# Reviewing minibinder edits against a DUF4258 protein

The target, a DUF4258 domain-containing protein from Propionibacteriaceae: MKLKLTQAARKHRIGAARIAHVVSTSQPTVGVRPSGEPEYYWIGGDDRGLELEIVGVLVQTDGEPTMLIIHAMPTALRRK

The starting design, an 84-residue minibinder: MNAFARKLYFSILEEAYKEIKNGKSIKEVVGEVFGIYSEEEFEAILKKYNLEYDAKAVLLKLAKKEFGEEFAELLKERLDEIES

A model of the two together, with the target as the first chain:
């Protein structure tokens, strides 16, 4: 599986390596987008102990599936 | 480190190296992978570790720091194969 970030996912300057740590070490909640694609939601600590909120969409390609990260930010920055 | 995590990290870092080889700046790619967003921060890292402005040197050093020496040694072999 490949992991790629959208521009929206880069907004809070969370590097791809930290996102991969959470994705690989946390259990997601799985939903379905209105378009029918699987949507994955993580809340988990990165390798530095910072808790992140991450959203990804699993897209199929001719090669490896890609987890497309559309949102990533520290949970501390969520609106109250 | 579990096997799934290792595959994700190799994929990210191999793609980063290929992007640099295709002309993307080392600073930009390293920032996107490791969350390093200021030129001052990037230059401080080069100075702290006495690194040349070289894609392999920077990626391997940061990967060693983040993921450990065994991972960095395996990554070096993968990057050397891409280079050939």
């Amino acid at each position: 599986m490949k992991l790629k970030l959208t521009q929206a996912a880069r907004k809070h300057r969370i590097g791809a390596a930290r996102i991969a740590h959470v994705v690989s070490t946390s259990q997601p909640t799985v939903g379905v987008r209105p378009s029918g694609e699987p949507e994955y939601y993580w809340i988990g600590g990165d390798d530095r102990g910072l808790e992140l909120e991450i959203v990804g969409v699993l897209v199929q390609t001719d090669g490896e599936p890609t987890m497309l990260i559309i949102h990533a930010m520290p949970t501390a920055l969520r609106r109250k | 480190m579990n096997a799934f995590a290792r595959k994700l990290y190799f994929s990210i870092l191999e793609e980063a190296y290929k992007e640099i080889k295709n002309g993307k700046s080392i600073k930009e790619v390293v920032g996107e992978v490791f969350g390093i967003y200021s030129e001052e921060e990037f230059e401080a890292i080069l100075k702290k570790y006495n690194l040349e402005y070289d894609a392999k040197a920077v990626l391997l050093k940061l990967a060693k720091k983040e993921f450990g020496e065994e991972f960095a040694e395996l990554l070096k072999e993968r990057l050397d194969e891409i280079e050939s």

The site centers on a target helix carrying Ala16, Ala17, Ala20, His21 and Ser24. Around it lie the target's N-terminal Met1 and the charged Arg10, Arg13, Asp47 and Arg48. All structures and binding effects described here come from computation, not experiment.

The binder's first helix lays Phe4, Leu8, Tyr9 and Ile12 across this surface. In its second helix, Glu32 makes a backbone hydrogen bond with target Ala16, and Val33 does so with Ala16 and Ala17. Binder Tyr37 rests against target Arg13, while Glu66, in the fourth helix, forms a salt bridge with target Arg48.

Each variant is made from, and compared with, the incumbent: the best design so far.

## Ala5 to Glu, Leu13 to Tyr

With Ala5 changed to Glu and Leu13 to Tyr, the variant ranks far worse than the start. Both sit in the binder's first helix, where Ala5 only grazes target Ser24 and Leu13 has no consistent target contact. The variant cannot be placed reliably on the target, so neither edit can be singled out.

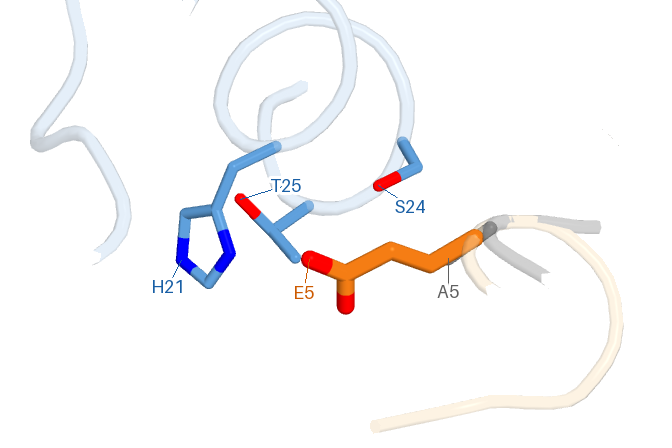
Ala5 to Glu with target His21, Ser24 and Thr25; close-ups show the old side chain in gray, the new in orange and target residues in blue. Dashes in these pictures mark polar contacts in a single prediction; only those that persist from model to model count as bonds in the text.

## Ile12 to Thr, Asn50 to Gly

Changing Ile12 to Thr and Asn50 to Gly brings a large predicted loss, with no dependable binding mode. Binder Ile12 lies against target Ala16, and Thr is smaller and more polar. Asn50 is a loop residue without lasting target contact, though glycine there could loosen the binder's fold.

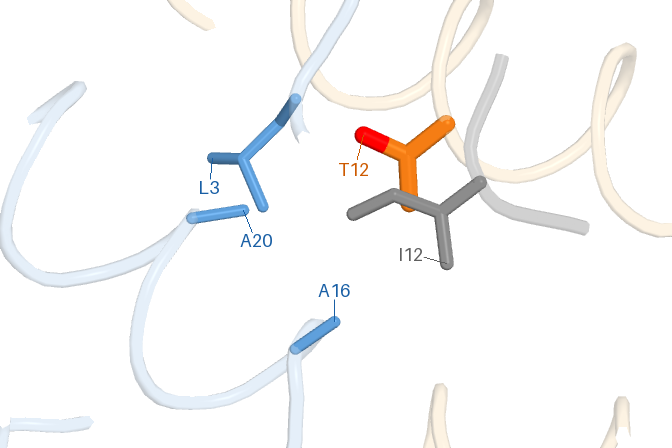
Ile12 to Thr, with target Leu3, Ala16 and Ala20.

## Phe4 to His, Tyr37 to Trp

Phe4 to His with Tyr37 to Trp is predicted to bind far worse. The binder's Phe4 covers target Met1 and Ser24, and its Tyr37 leans on target Arg13. One ring becomes more polar and the other bulkier, and either change might explain why the complex is no longer modelled with confidence.

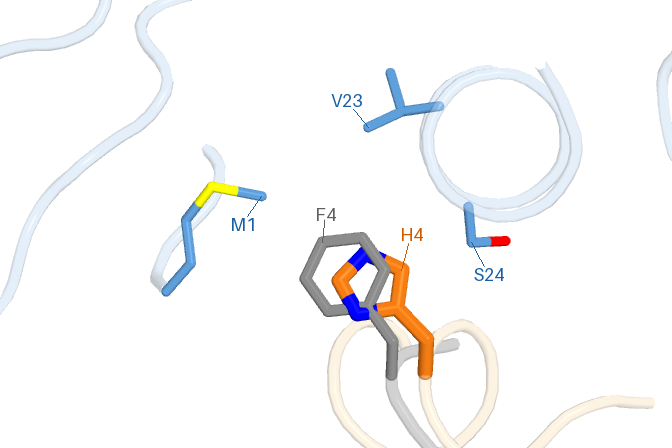
Phe4 to His, with target Met1, Val23 and Ser24.

## Phe4 to Asn, Ser11 to Met

The variant carrying Phe4 to Asn and Ser11 to Met ranks far worse, and its placement is uncertain. Asn is a small, polar substitute for the ring that meets target Met1. Binder Ser11, also in the first helix, just brushes target Met1 and Lys2, and a longer hydrophobic side chain there does not rescue the pair.

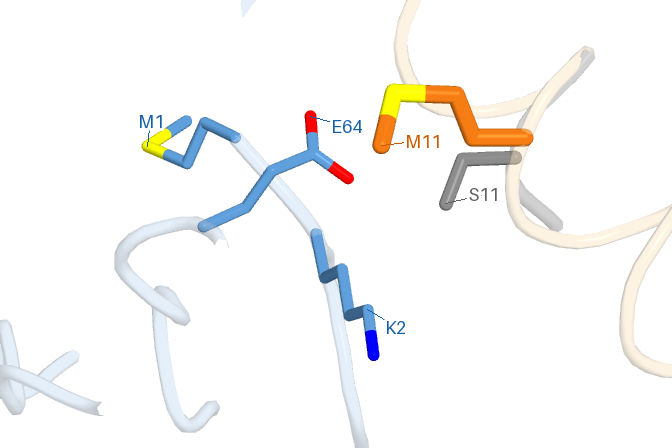
Ser11 to Met, laid onto the earlier design's pose, with target Met1, Lys2 and Glu64.

## Glu32 to Gln, Val33 to Ile

Glu32 to Gln and Val33 to Ile are together predicted to destabilize the complex severely, leaving no credible arrangement. These binder residues make the backbone hydrogen bonds to target Ala16 and Ala17, which both replacements could in principle keep. However, Gln removes a negative charge beside target Arg10, and Ile adds bulk where the backbones approach closely. The starting design remains the incumbent.

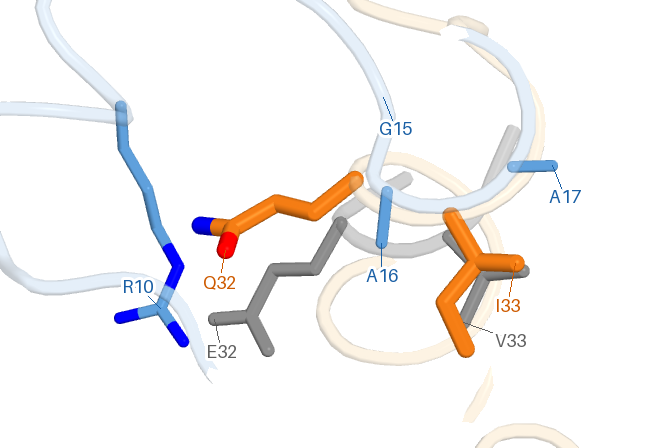
Glu32 to Gln and Val33 to Ile, laid onto the earlier design's pose, with target Arg10, Ala16 and Ala17.

## Ala5 to Glu, Tyr9 to Lys

With Ala5 changed to Glu and Tyr9 to Lys, the variant ranks far better and becomes the incumbent. Binder Glu5 reaches further than Ala, hydrogen bonding to target His21 and lying against His21 and Ser24. Lys9 gives up the tyrosine's contacts with target Ala17 and His21, keeps Ala20, and forms a salt bridge with Asp47.

Elsewhere, binder Leu8 and Ile12 gain target Leu3, Phe67 gains target Ala17, and Glu66 is no longer close to the like-charged target Asp47. Better charge matching and broader packing plausibly both contribute. Glu5 fared badly alongside Tyr13, so its value may depend on its partner.

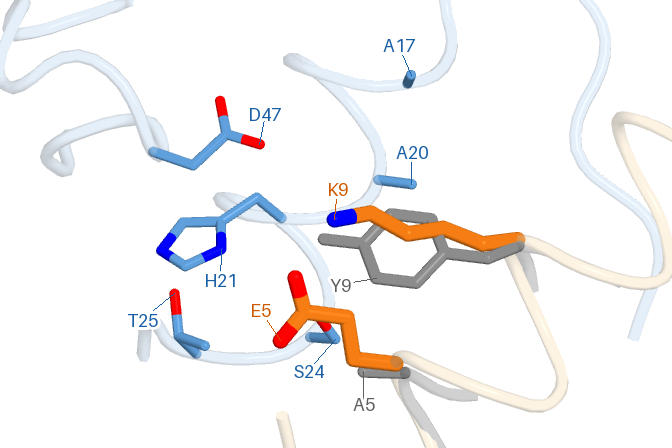
Tyr9 to Lys and Ala5 to Glu, with target Ala20, His21, Ser24 and Asp47.

## Phe4 to Leu, Phe34 to Ala

Replacing Phe4 with Leu and Phe34 with Ala gives a large predicted loss. Binder Leu4 keeps target Ser24 but loses Met1, while Leu8 trades target Leu3 for Val23 and Ser11 settles against target Lys2. Position 34, in the second helix, only skims target Gly15 and Arg48 either way, though removing its ring could weaken the binder's own packing.

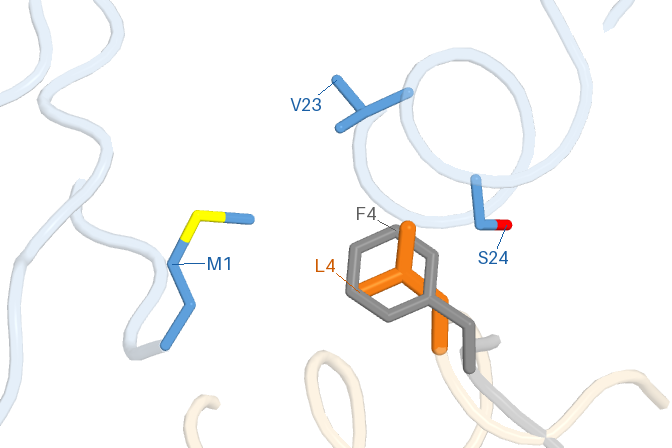
Phe4 to Leu, with target Met1, Val23 and Ser24.

## Glu5 to Ile, Leu8 to Arg

Glu5 to Ile combined with Leu8 to Arg ranks far worse and yields no trustworthy complex. Ile cannot make the binder's side-chain hydrogen bond to target His21. Arg brings a charge to the nonpolar patch of target Met1, Leu3 and Ala20, where it would probably be costly to bury.

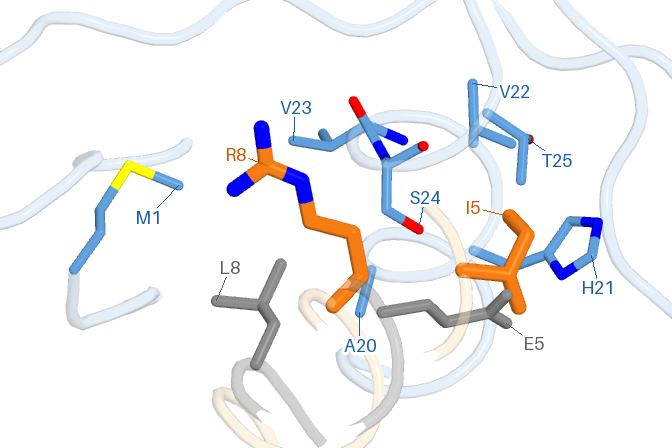
Leu8 to Arg and Glu5 to Ile, laid onto the earlier design's pose, with target Met1, Ala20, His21 and Ser24.

## Leu8 to Gly, Glu66 to Met

A variant with Leu8 to Gly and Glu66 to Met is predicted to bind far worse, with its position unresolved. Gly removes the side chain covering the target's nonpolar patch and tends to weaken helices. Met cannot keep the binder's salt bridge to target Arg48. Either loss could account for the result.

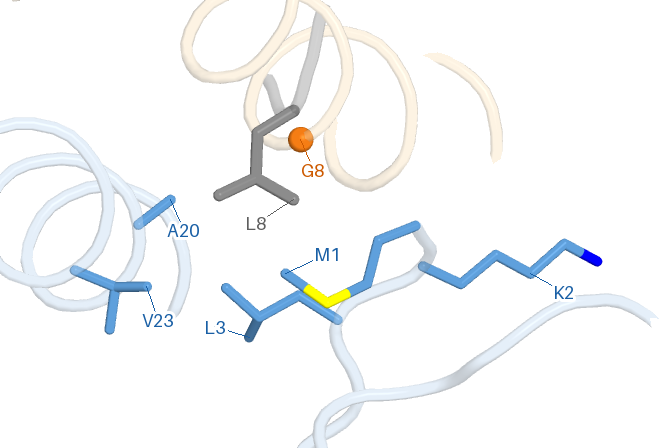
Leu8 to Gly, with target Met1, Leu3 and Ala20.

## Glu5 to His, Gly35 to Tyr

Glu5 to His and Gly35 to Tyr together rank far worse, and no reliable fit emerges. His replaces the acidic binder side chain facing target His21. Gly35 sits in a binder loop at the fringe of target Arg13 and Gly15, where a large ring might crowd the interface or strain the turn.

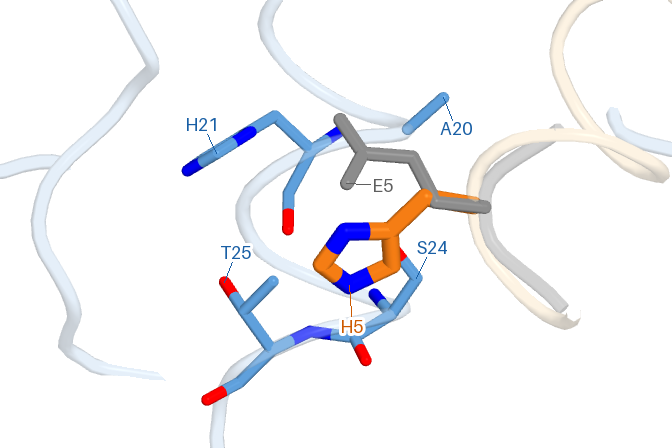
Glu5 to His, laid onto the earlier design's pose, with target His21, Ser24 and Thr25.

## Leu8 to Met, Ser11 to Tyr

Changing Leu8 to Met and Ser11 to Tyr produces a predicted loss. Binder Met8 keeps target Leu3 and Ala20 but exchanges Met1 for Val23, and Tyr11 finds no consistent contact. A new salt bridge from binder Lys7 to target Glu64 is not enough to compensate. Met preserves the hydrophobic character, which may be why this loss is milder than those with Arg or Gly.

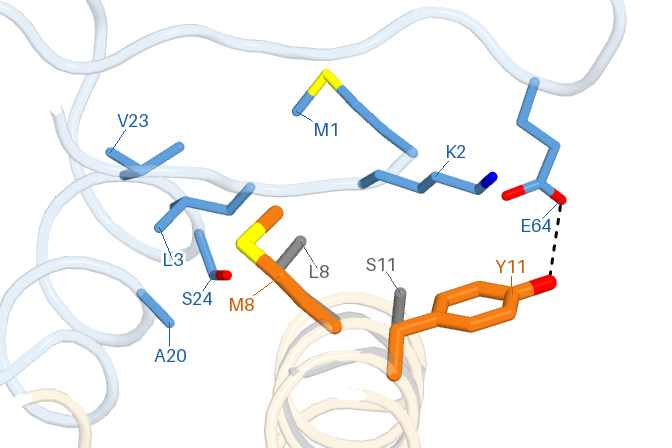
Leu8 to Met and Ser11 to Tyr, with target Met1, Leu3, Ala20, Val23 and Glu64.

## Lys9 to Tyr, Glu32 to Ser

Lys9 to Tyr with Glu32 to Ser is predicted to destabilize the complex greatly, and its geometry becomes uncertain. In the incumbent, binder Lys9 pairs with target Asp47 and binder Glu32 with target Arg10. Neither replacement can form a salt bridge, which suggests that losing the matched charges matters.

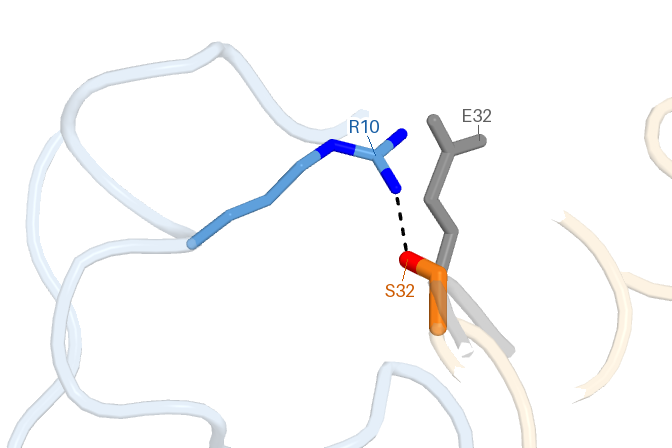
Glu32 to Ser, with target Arg10.

## Phe4 to Met, Ser11 to Trp

With Phe4 changed to Met and Ser11 to Trp, the variant ranks far worse. Like Leu before it, binder Met4 holds target Ser24 and lets go of Met1. Trp11 reaches target Lys2, but binder Lys9 loses target Ala20. Hydrophobicity alone may be insufficient at position 4, though the accompanying edits leave room for doubt.

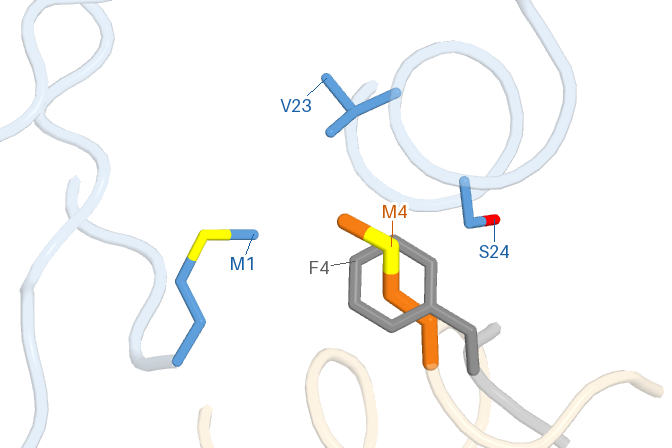
Phe4 to Met, with target Met1, Val23 and Ser24.

## Lys7 to Gln, Ile12 to Thr

Changing Lys7 to Gln and Ile12 to Thr brings a predicted gain, and this variant becomes the incumbent, keeping Glu5 and Lys9. In the binder's first helix, Lys7 has no regular target partner, whereas Gln7 hydrogen bonds to the backbone of target Met1. Thr12 keeps target Ala16 and releases Leu3.

The helix seems to resettle. Binder Leu8 adds target Val23 and Ser24, Glu5 moves from target His21 to Thr25, and Asn2 loses its hydrogen bond to the backbone of target Ser24. Thr12 was part of a large loss with Gly50, so it appears acceptable in this setting without being a demonstrated benefit.

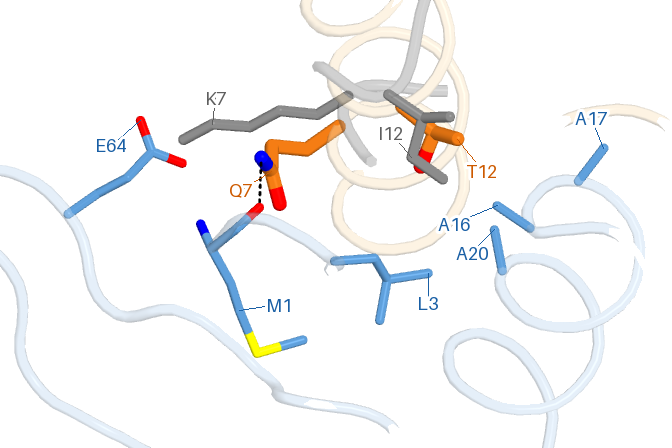
Ile12 to Thr and Lys7 to Gln, with target Met1, Leu3 and Ala16.

## Lys64 to Glu, Ser84 to Gln

The binder edits Lys64 to Glu and Ser84 to Gln give a large predicted loss. These positions, in the fourth helix and at the C-terminus, lack persistent target contacts before and after. Yet binder Leu8 loses target Leu3 and Ala20, Glu5 loses target Thr25, and Lys18 approaches the like-charged target Lys2. The contacts do not reveal how the edits cause this shift.

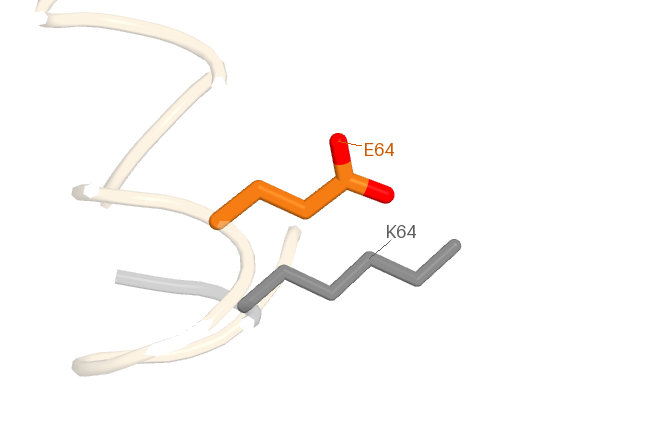
Lys64 to Glu, with no target residue near enough to draw.

## Leu8 to Phe, Gly35 to Ser

Leu8 to Phe with Gly35 to Ser ranks far worse and has no convincing placement. The incumbent's Leu8 is surrounded by target Met1, Leu3, Ala20, Val23 and Ser24, a space that may be too tight for a ring. Alternatively, the binder loop may need the flexibility of Gly35, which would also fit the result with Tyr there.

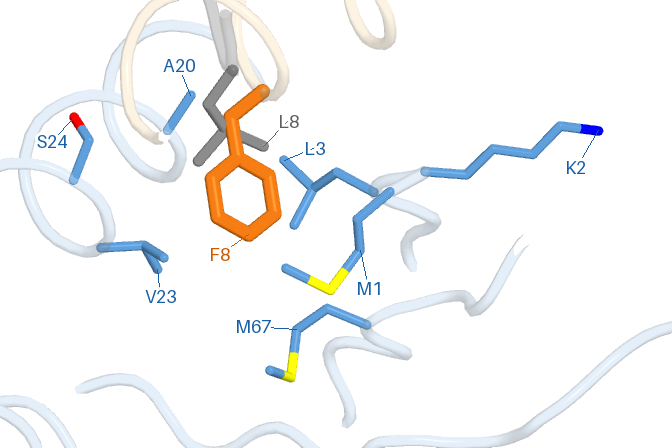
Leu8 to Phe, with target Met1, Leu3, Ala20, Val23 and Ser24.

## Lys9 to Tyr, Thr12 to Ile

Returning Lys9 to Tyr and Thr12 to Ile is predicted to make binding far worse. In this incumbent, Lys9 lies against target His21 and hydrogen bonds to it, while Tyr9 sits on target Ala17 and Ala20 instead. Position 12 contacts target Ala16 either way. Binder Glu5 regains its bond to target His21 but loses Thr25, and Leu8 loses target Val23 and Ser24. The larger pair may prevent the helix from seating as closely.

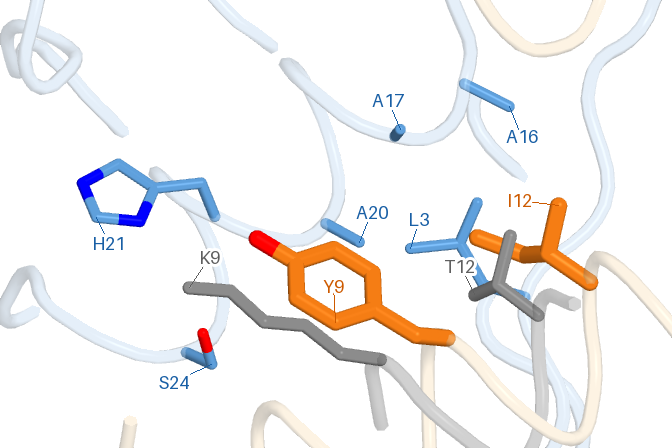
Lys9 to Tyr and Thr12 to Ile, with target Ala16, Ala17, Ala20 and His21.

## The final design

The best design overall: MNAFERQLKFSTLEEAYKEIKNGKSIKEVVGEVFGIYSEEEFEAILKKYNLEYDAKAVLLKLAKKEFGEEFAELLKERLDEIES

It carries Ala5 to Glu, Lys7 to Gln, Tyr9 to Lys and Ile12 to Thr, all in the first helix. It ranks far better than the start, and its interface is predicted with confidence.

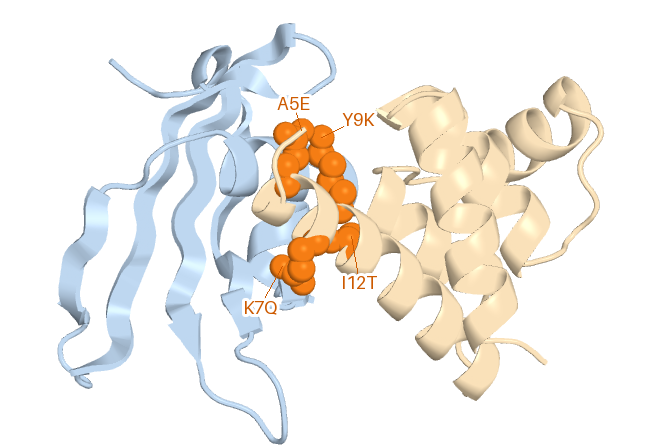
The whole final complex, with the target pale blue, the binder pale orange and side chains that differ from the start as orange spheres.

## What this target wants

The predictions favor a hydrophobic center on the binder's first helix: an aromatic Phe4 against target Met1 and Ser24, and a medium-sized, branched Leu8 among Met1, Leu3, Ala20, Val23 and Ser24. Around it they favor polar side chains, with Glu5 along target Ser24 and Thr25, Gln7 bonded to the Met1 backbone, and Lys9 at His21. A compact Thr12 suffices against target Ala16.

Beyond that helix, the modelled interface rests on the backbone of binder Glu32 and Val33 meeting target Ala16 and Ala17. It also uses acidic Glu32 and Glu66 opposite target Arg10 and Arg48, aromatic Phe34 and Phe67 at target Ala17, and Tyr37 at target Arg13.

Because every edit came with a partner, these preferences are inferences. The predictions argue against replacing binder Phe4, Leu8 or Gly35, enlarging Ser11, restoring Tyr9, or removing the acids that face the target's arginines. They also favor caution away from the interface, where edits with no direct target contact can still bring a large predicted loss.